Substitutions in an antibody Fv modelled against an archaeal acylphosphatase

An arginine projecting from a helix distinguished the site on the target, an archaeal acylphosphatase, where it lay among aromatic side chains. All structures and outcomes described here were predicted by a model, and none came from experiment.

Target sequence: MVSKKIIVSGRVQGVFYRRFVYNYAIKLGLKGYVKNLVNGDVEIVVQGETSKINELIKECRKGPNGAYVENIELSEFEEKVFASFEIRY

Starting Fv: VH: QVQLLQGGAGLLKPSETLSLTCAVYGGLFSRYDWSWIRQPPGKGLEWIGEIESGLGTNYNPSLESRISISVDTSKNQVFLRVRFVTAADTAVYFCSGLLFPNESTPFTSIWGQGTMVTVSS VL: DIVMTQSPLSLPVTPGEPASISCRSSQSSSGSSGVNFLVWYLQKPGQAPHLLIYLVSNRASGVPGRFSGSGSGTDFTLKISRVEVEDVGVYYCMQDFDGRFTFGQGTKLEIK

Computed backbone of the complex, before any changes:
């Protein structure tokens, strides 16, 4: 089990990006959350198998119709166990 | 428990602007994604559009040029406007909300009672 | 454009017998298998629709166990193991595809 923090920048808020991420994370059996940051970025914290996290990252680079992903920054996330995947507000 | 109350009466002439209001009671307004859906008499459901937690909108492409959806978060209200109506816009109009689950709330879909809108000549 | 096609459009059923409703999407939301955002609604006569199934196969609160959903990719099914008189109405599937919802045309379930 691995935990990653993903920061997505670009035109990614107000385009249903969080719901797009939620749908894929549930499909992939991943835990964590996705939320909008005050600076306009989207923060994703994801926990699960490395191969599934990599699949999620691929989809995050595409984003939903209407989004434009400019950059994705990956970092390690401090250990916390998540029971589900949630959209945070 | 969240409840939706739709306002507005719907007899319009062609070319007028349809304006509908959906008042939301019971909290969690900012957590819902709000949609408008319509149903012409005797026909199926047609999605009009959605506003993501008060941030951005997606619209049905066939209606996009005539539609706006907005919110007033201070009053917990959702609005629909449809410009340049024709008889083809005659339908029952529903507001609807989707709430995605977390540890304390289940997946939730709620609907208003519907507002009949008739466009005459 | 994404089209959701339901089959059948009219479904007369004798109480106590099973029923099955198909919903097919013109596009898959992804190339991999797994759970899609697909919802089933029931609209009873004179009412707003209400949720039966979310995320393909999860029953909403208060929905009887005789209802089940399944499917993946572009093909989804709602089953009623034993139809009851209270199940009459129009059944709609709906899918979220990149922030746009699309309804099927509806299946009218009637008691024969």
């Amino acid at each position: 089990m691995v935990s990653k923090k993903i920061i997505v920048s670009g035109r990614v808020q107000g385009v249903f990006y969080r719901r797009f991420v939620y749908n894929y994370a549930i499909k992939l059996g991943l835990k964590g959350y996705v939320k909008n940051l005050v600076n306009g970025d989207v923060e994703i914290v994801v926990q699960g198998e490395t191969s599934k996290i990599n699949e999620l990252i691929k989809e995050c680079r595409k984003g939903p119709n209407g989004a434009y992903v400019e950059n994705i920054e990956l970092s390690e996330f401090e250990e916390k166990v998540f029971a589900s995947f949630e959209i945070r507000y | 428990q969240v409840q939706l109350l739709q306002g507005g009466a719907g007899l319009l002439k062609p070319s007028e602007t349809l304006s509908l209001t959906c008042a939301v009671y019971g909290g969690l307004f900012s957590r819902y994604d709000w949609s408008w859906i319509r149903q012409p008499p005797g026909k199926g459901l047609e999605w009009i559009g959605e506003i993501e937690s008060g941030l951005g909108t997606n619209y049905n492409p066939s209606l996009e040029s005539r539609i706006s959806i907005s919110v007033d978060t201070s009053k917990n209200q959702v609005f629909l406007r449809v410009r340049f109506v024709t008889a083809a816009d005659t339908a029952v109009y529903f507001c609807s909300g989707l709430l995605f689950p977390n540890e304390s709330t289940p997946f939730t879909s709620i609907w208003g009672q519907g507002t009949m809108v008739t466009v005459s000549s | 454009d994404i089209v959701m096609t339901q089959s059948p459009l009219s479904l007369p059923v004798t109480p106590g017998e099973p029923a099955s409703i198909s919903c097919r999407s013109s596009q898959s939301s992804s190339g991999s298998s797994g759970v899609n955002f697909l919802v089933w609604y029931l609209q009873k006569p004179g009412q707003a629709p209400h949720l039966l199934i979310y995320l393909v196969s999860n029953r909403a609160s208060g929905v009887p166990g005789r209802f089940s959903g399944s499917g993946s990719g572009t093909d989804f099914t709602l089953k009623i193991s034993r139809v009851e008189v209270e199940d009459v109405g129009v059944y709609y599937c709906m899918q979220d595809f990149d922030g746009r919802f699309t309804f099927g045309q509806g299946t009218k379930l009637e008691i024969k």

Residues were numbered sequentially along each chain, without an antibody numbering scheme. In the starting model the arginine, target R19, formed salt bridges with heavy-chain D33 and E50 and light-chain D96, while heavy-chain F100 and light-chain F101 lay against it. Nearby, heavy-chain CDR-H2 covered target F16 and paired with target R18. Each variant was made from the best design so far, termed the reference, and compared with it.

(1) Heavy-chain R to L at position 31, combined with light-chain S to R at position 30, ranked lower and was not kept. The leucine, in CDR-H1, preserved both the packing and the backbone hydrogen bond with target Y89. In CDR-L1, the serine had rested against target Y24, whereas the arginine only grazed target N65. New contacts elsewhere with target Y22 and N65 evidently did not compensate, and neither substitution could be blamed alone.

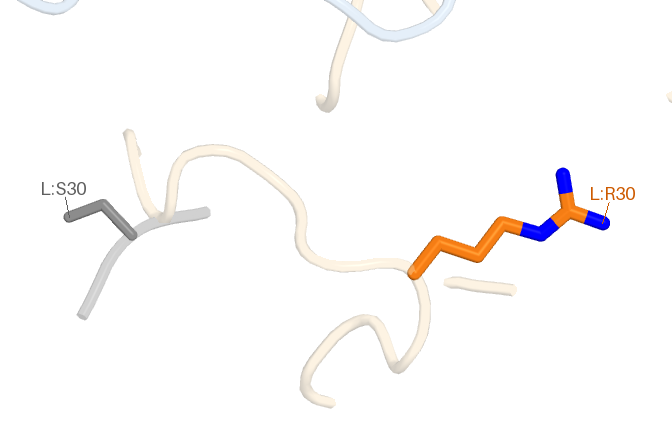
Light-chain S to R at position 30, with the earlier binder laid onto the new pose, the old side chain gray and the new one orange; target residues, blue in other close-ups, were too distant to draw. These views use one predicted model apiece and draw its polar contacts as dashes; a bond that most other predictions lack is treated as absent in the text.

(2) With heavy-chain S to N at position 30, predicted binding was essentially unchanged. Both small polar residues merely brushed target Y89 from the edge of CDR-H1. Heavy-chain P101 gained contact with target Y22 without evident benefit, and the starting design remained the reference.

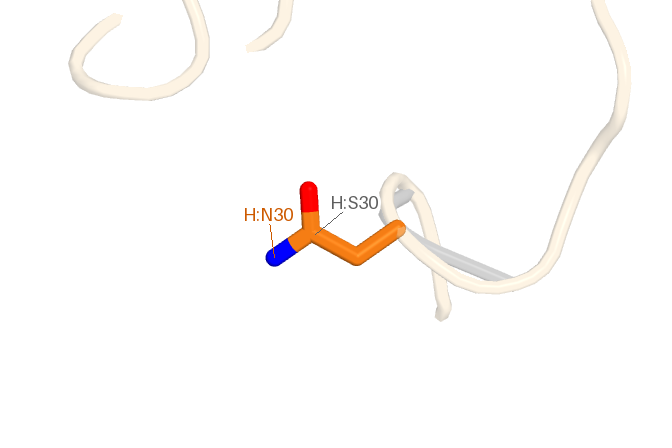
Heavy-chain S to N at position 30, with no target residue near enough to draw.

(3) The variant carrying heavy-chain F to S at position 100 was far inferior by the score and was discarded. The phenylalanine in CDR-H3 had spanned target R19, Y22 and I87, but serine reached only Y22. Losing a broad nonpolar surface probably cost more than was recovered through new light-chain contacts with target I26 and K27.

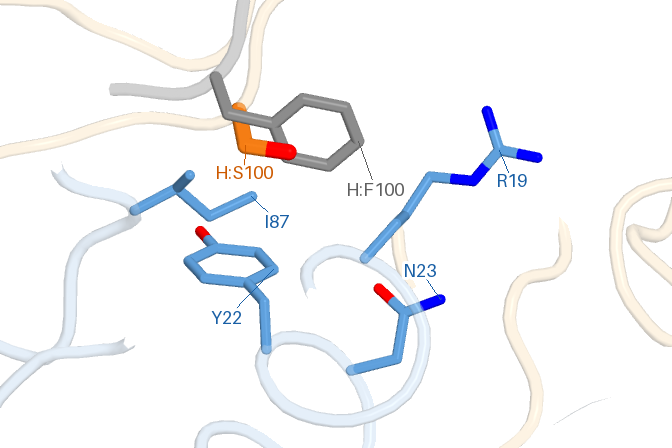
Heavy-chain F to S at position 100, with target R19, Y22, N23 and I87.

(4) Heavy-chain D to Y at position 33 was predicted to stabilize the complex, and this variant became the reference. The CDR-H1 residue exchanged its salt bridge with target R19 for packing against both F16 and R19, while heavy-chain E52 lost a hydrogen bond to the backbone of target V15. An aromatic ring can lie against another ring or against the flat guanidinium group of arginine. Such packing may have been worth more than the charge, since other acidic groups already lay near R19.

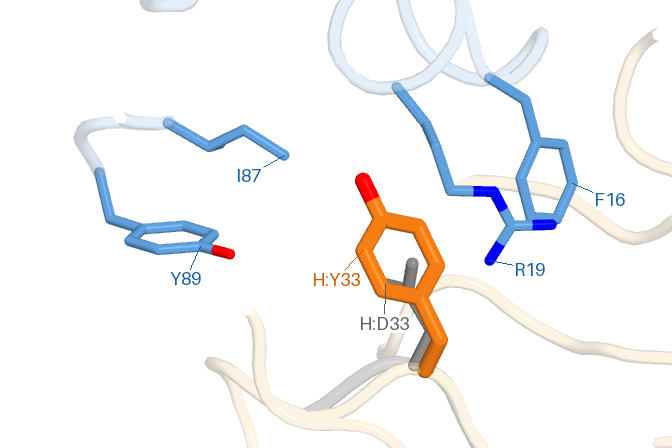
Heavy-chain D to Y at position 33, with target F16, R19, I87 and Y89.

(5) Heavy-chain Y to K at position 33 ranked far lower, so the tyrosine stayed. The variant could not be placed reliably on the target, which left its contacts unknown. Plausibly, lysine both removed the ring that had covered target F16 and R19 and brought a repelling positive charge beside the arginine.

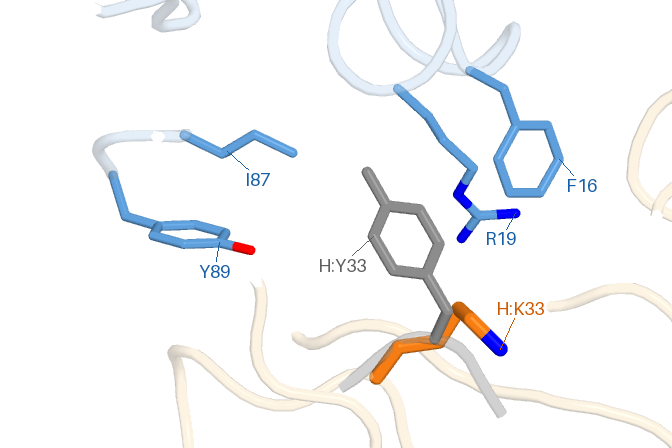
Heavy-chain Y to K at position 33, with target F16, R19, I87 and Y89.

(6) When heavy-chain E to M at position 52 was paired with light-chain G to L at position 34, predicted binding was greatly reduced. The glutamate in CDR-H2 had contacted target F16 and formed a salt bridge with R18; methionine did neither and lay against target Y89 instead. The leucine in CDR-L1 turned a marginal contact with target K27 into packing. The lost salt bridge was a likely cause, although the pairing prevented a firm assignment. Neither substitution was retained.

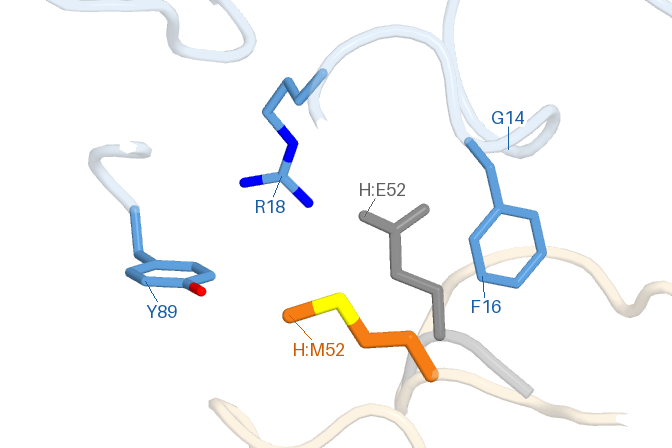
Heavy-chain E to M at position 52, with target G14, F16, R18 and Y89.

(7) Light-chain S to V at position 33 ranked about level with the reference and was not adopted. The serine had lain against target Y24 and hydrogen-bonded to it through its own backbone, whereas valine only skimmed target K27. Heavy-chain L55 meanwhile settled against target G14. Either these changes offset each other, or this CDR-L1 contact contributed little.

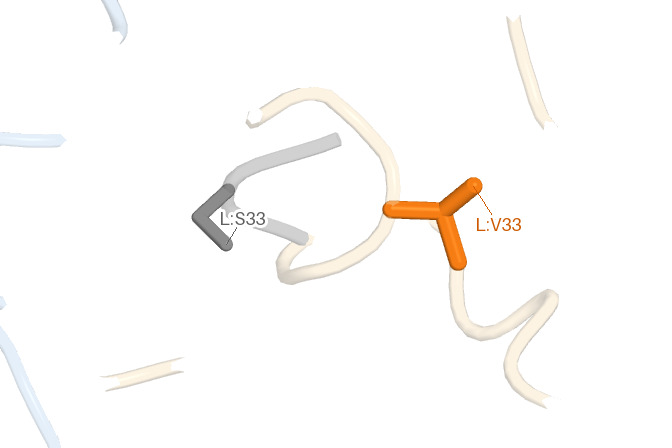
Light-chain S to V at position 33, with the earlier binder laid onto the new pose and no target residue close enough to draw.

(8) Heavy-chain E to K at position 52 was predicted to destabilize the complex severely, and the glutamate was kept. No dependable binding arrangement emerged. The substitution reversed the charge of the residue that had paired with target R18, so repulsion was a reasonable inference. Together with the methionine variant, it suggested a preference for an acidic side chain here.

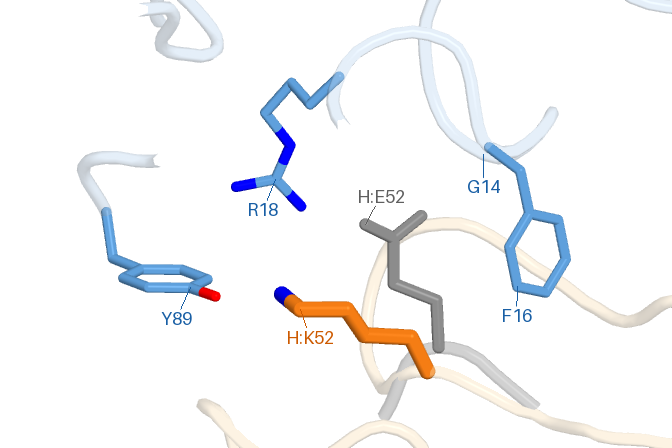
Heavy-chain E to K at position 52, with the variant laid onto the earlier pose beside target G14, F16, R18 and Y89.

(9) A variant with heavy-chain L to K at position 55 and heavy-chain F to I at position 100 was inferior by the score and was set aside. The leucine had loosely approached target G14, R18 and N36, and lysine held no consistent contact. Isoleucine kept target Y22 and I87 but missed R19, which also lost its packing with light-chain F101. Contacts were gained elsewhere with target E86 and I26. A branched aliphatic group may have covered the arginine less well than a ring, though the lysine could have contributed too.

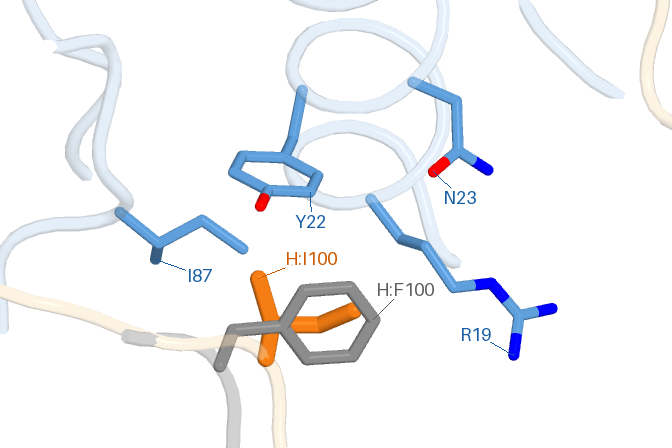
Heavy-chain F to I at position 100, with target R19, Y22, N23 and I87.

(10) Light-chain D to G at position 98 left predicted binding about the same, and the reference stood. The aspartate in CDR-L3 had made only glancing contact with target F20, P64 and N65, while glycine formed a backbone hydrogen bond to N65. The acidic side chain therefore appeared dispensable.

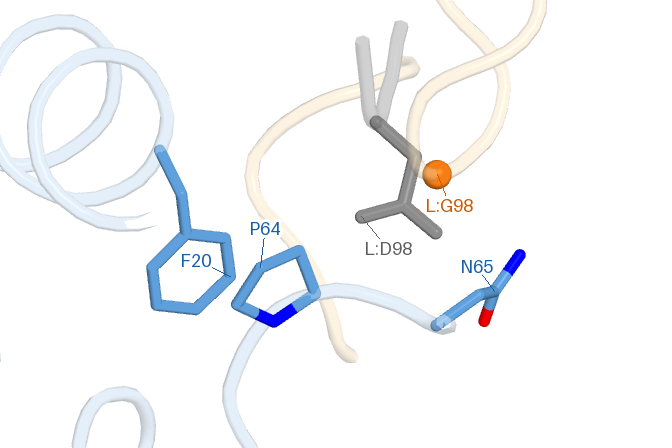
Light-chain D to G at position 98, with target F20, P64 and N65.

(11) Heavy-chain F to Y at position 100, together with heavy-chain N to T at position 102, ranked higher, and both were carried forward. Tyrosine lay against target R19, Y22 and I87 as phenylalanine had, and threonine met target E86 as asparagine had. These unchanged CDR-H3 contacts did not explain the gain, which could be credited only to the pair.

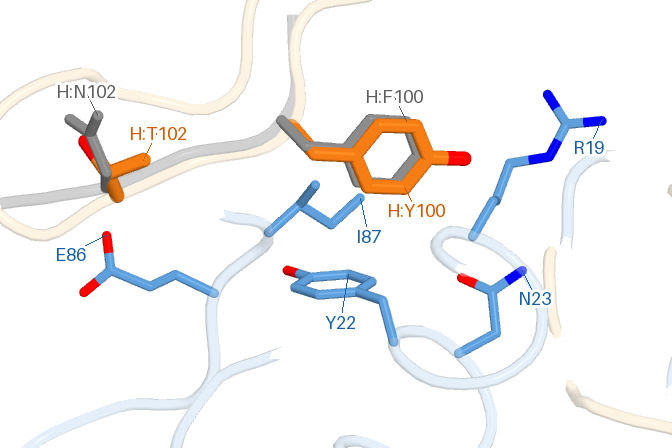
Heavy-chain F to Y at position 100 and N to T at position 102, with target R19, Y22, N23, E86 and I87.

(12) With light-chain G to N at position 99, predicted binding was improved, giving a new reference. The glycine in CDR-L3 had no persistent contact with the target. Asparagine hydrogen-bonded to target R19, and light-chain D96 regained the salt bridge to R19 seen in the starting model. The neutral amide, a good acceptor for guanidinium hydrogens, may have helped hold the arginine toward that aspartate.

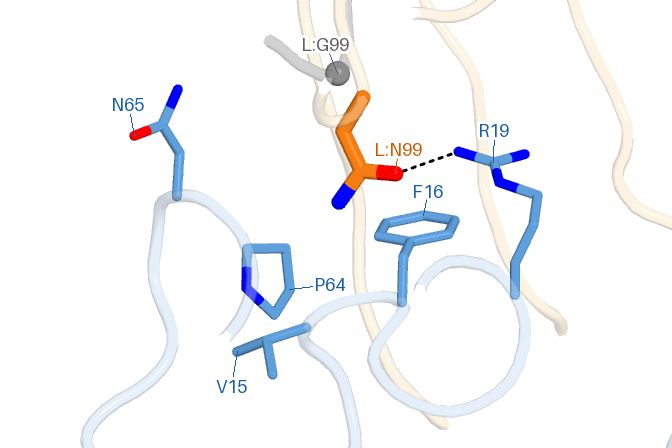
Light-chain G to N at position 99, with target V15, F16, R19, P64 and N65.

(13) The combination of heavy-chain Y to Q at position 33 and light-chain F to E at position 101 was predicted to destabilize the complex and was not kept. Both rings had lain against target R19. In their place, glutamine hydrogen-bonded to it while still touching target F16, and glutamate formed a salt bridge with it. The effects were not separated, but further polar partners, which are costly to remove from water, seemed a poor exchange for aromatic packing.

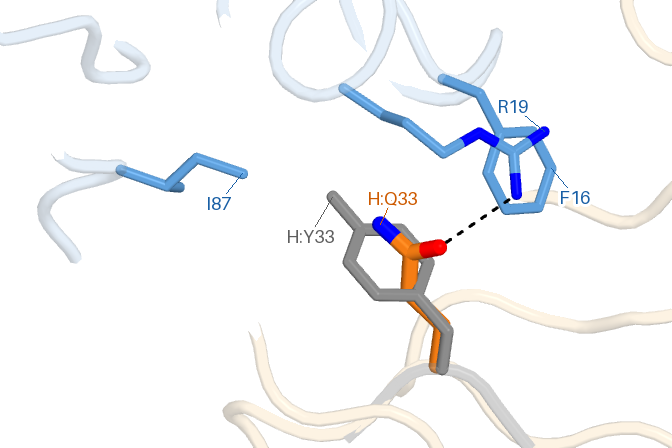
Heavy-chain Y to Q at position 33, with target F16, R19 and I87.

(14) Light-chain S to K at position 32 was roughly equivalent by the score, so the serine remained. It had only just reached target Y24, and lysine found no lasting partner, consistent with a peripheral position in CDR-L1.

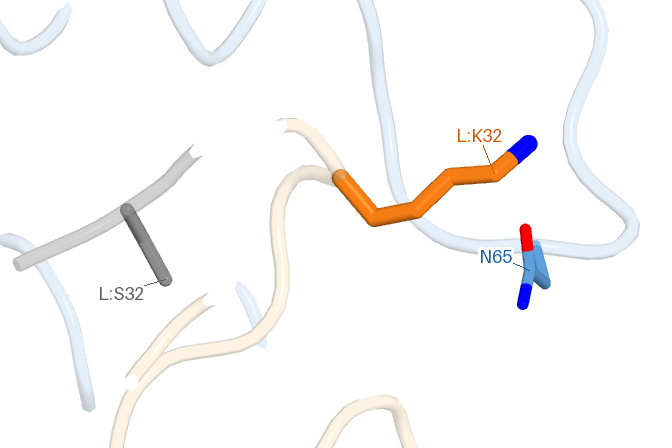
Light-chain S to K at position 32, with the earlier binder laid onto the new pose beside target N65.

(15) Heavy-chain Y to H at position 100 ranked about the same as the reference and did not replace it. Histidine maintained the packing against target R19, Y22 and I87. CDR-L1 gained contacts with target Y24 and K62, while heavy-chain P101 left target Y22 and light-chain D96 lost its salt bridge with R19. A smaller, more polar ring apparently sufficed, suggesting that a flat shape mattered more here than the tyrosine hydroxyl.

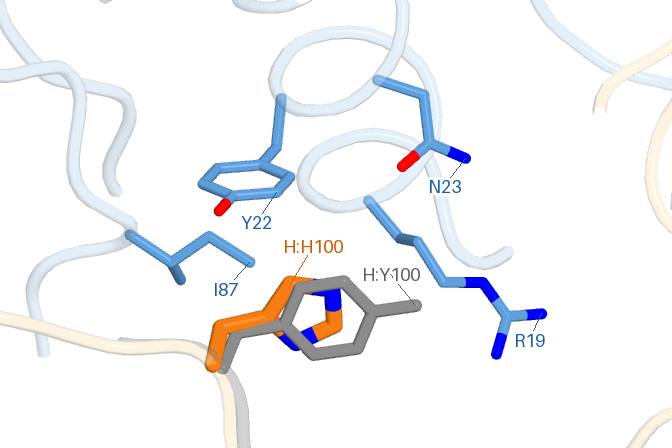
Heavy-chain Y to H at position 100, with target R19, Y22, N23 and I87.

The best design overall was variant 12, which ranked far higher than the starting Fv and had a confidently predicted interface. It carried heavy-chain D to Y at position 33, F to Y at position 100 and N to T at position 102, along with light-chain G to N at position 99.

Final Fv: VH: QVQLLQGGAGLLKPSETLSLTCAVYGGLFSRYYWSWIRQPPGKGLEWIGEIESGLGTNYNPSLESRISISVDTSKNQVFLRVRFVTAADTAVYFCSGLLYPTESTPFTSIWGQGTMVTVSS VL: DIVMTQSPLSLPVTPGEPASISCRSSQSSSGSSGVNFLVWYLQKPGQAPHLLIYLVSNRASGVPGRFSGSGSGTDFTLKISRVEVEDVGVYYCMQDFDNRFTFGQGTKLEIK

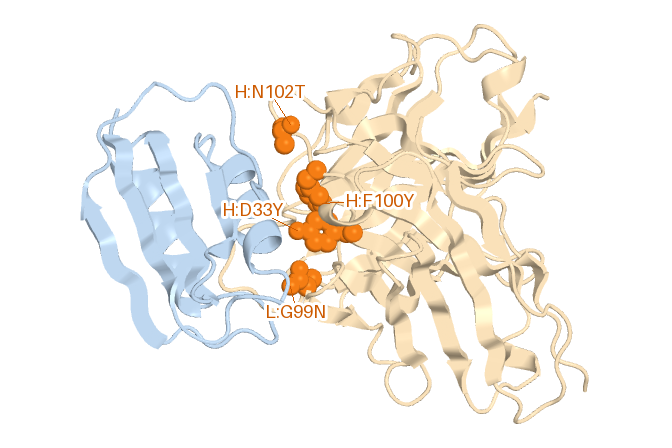
The whole final complex, with the target pale blue, the binder pale orange and the side chains that differed from the start as orange spheres.

Taken together, the predictions favored a binder that surrounded target R19 with both rings and polar partners. Tyrosine was the preferred residue of those tried at heavy-chain position 33, where it also covered target F16. Heavy-chain position 100 called for a ring (F, Y or H) able to span target R19, Y22 and I87, and light-chain position 99 benefited from a hydrogen-bonding amide. Heavy-chain E50 and light-chain D96 and F101 completed the enclosure, although none was substituted on its own. Beside it, an acidic residue was favored at heavy-chain position 52, facing target R18.

The substitutions tried at heavy-chain position 30 and light-chain positions 32, 33 and 98 made little difference. The predictions disfavored lysine at heavy-chain position 33 or 52, next to the target arginines, and variants that gave up aromatic packing on target R19, even when a hydrogen bond and a salt bridge took its place.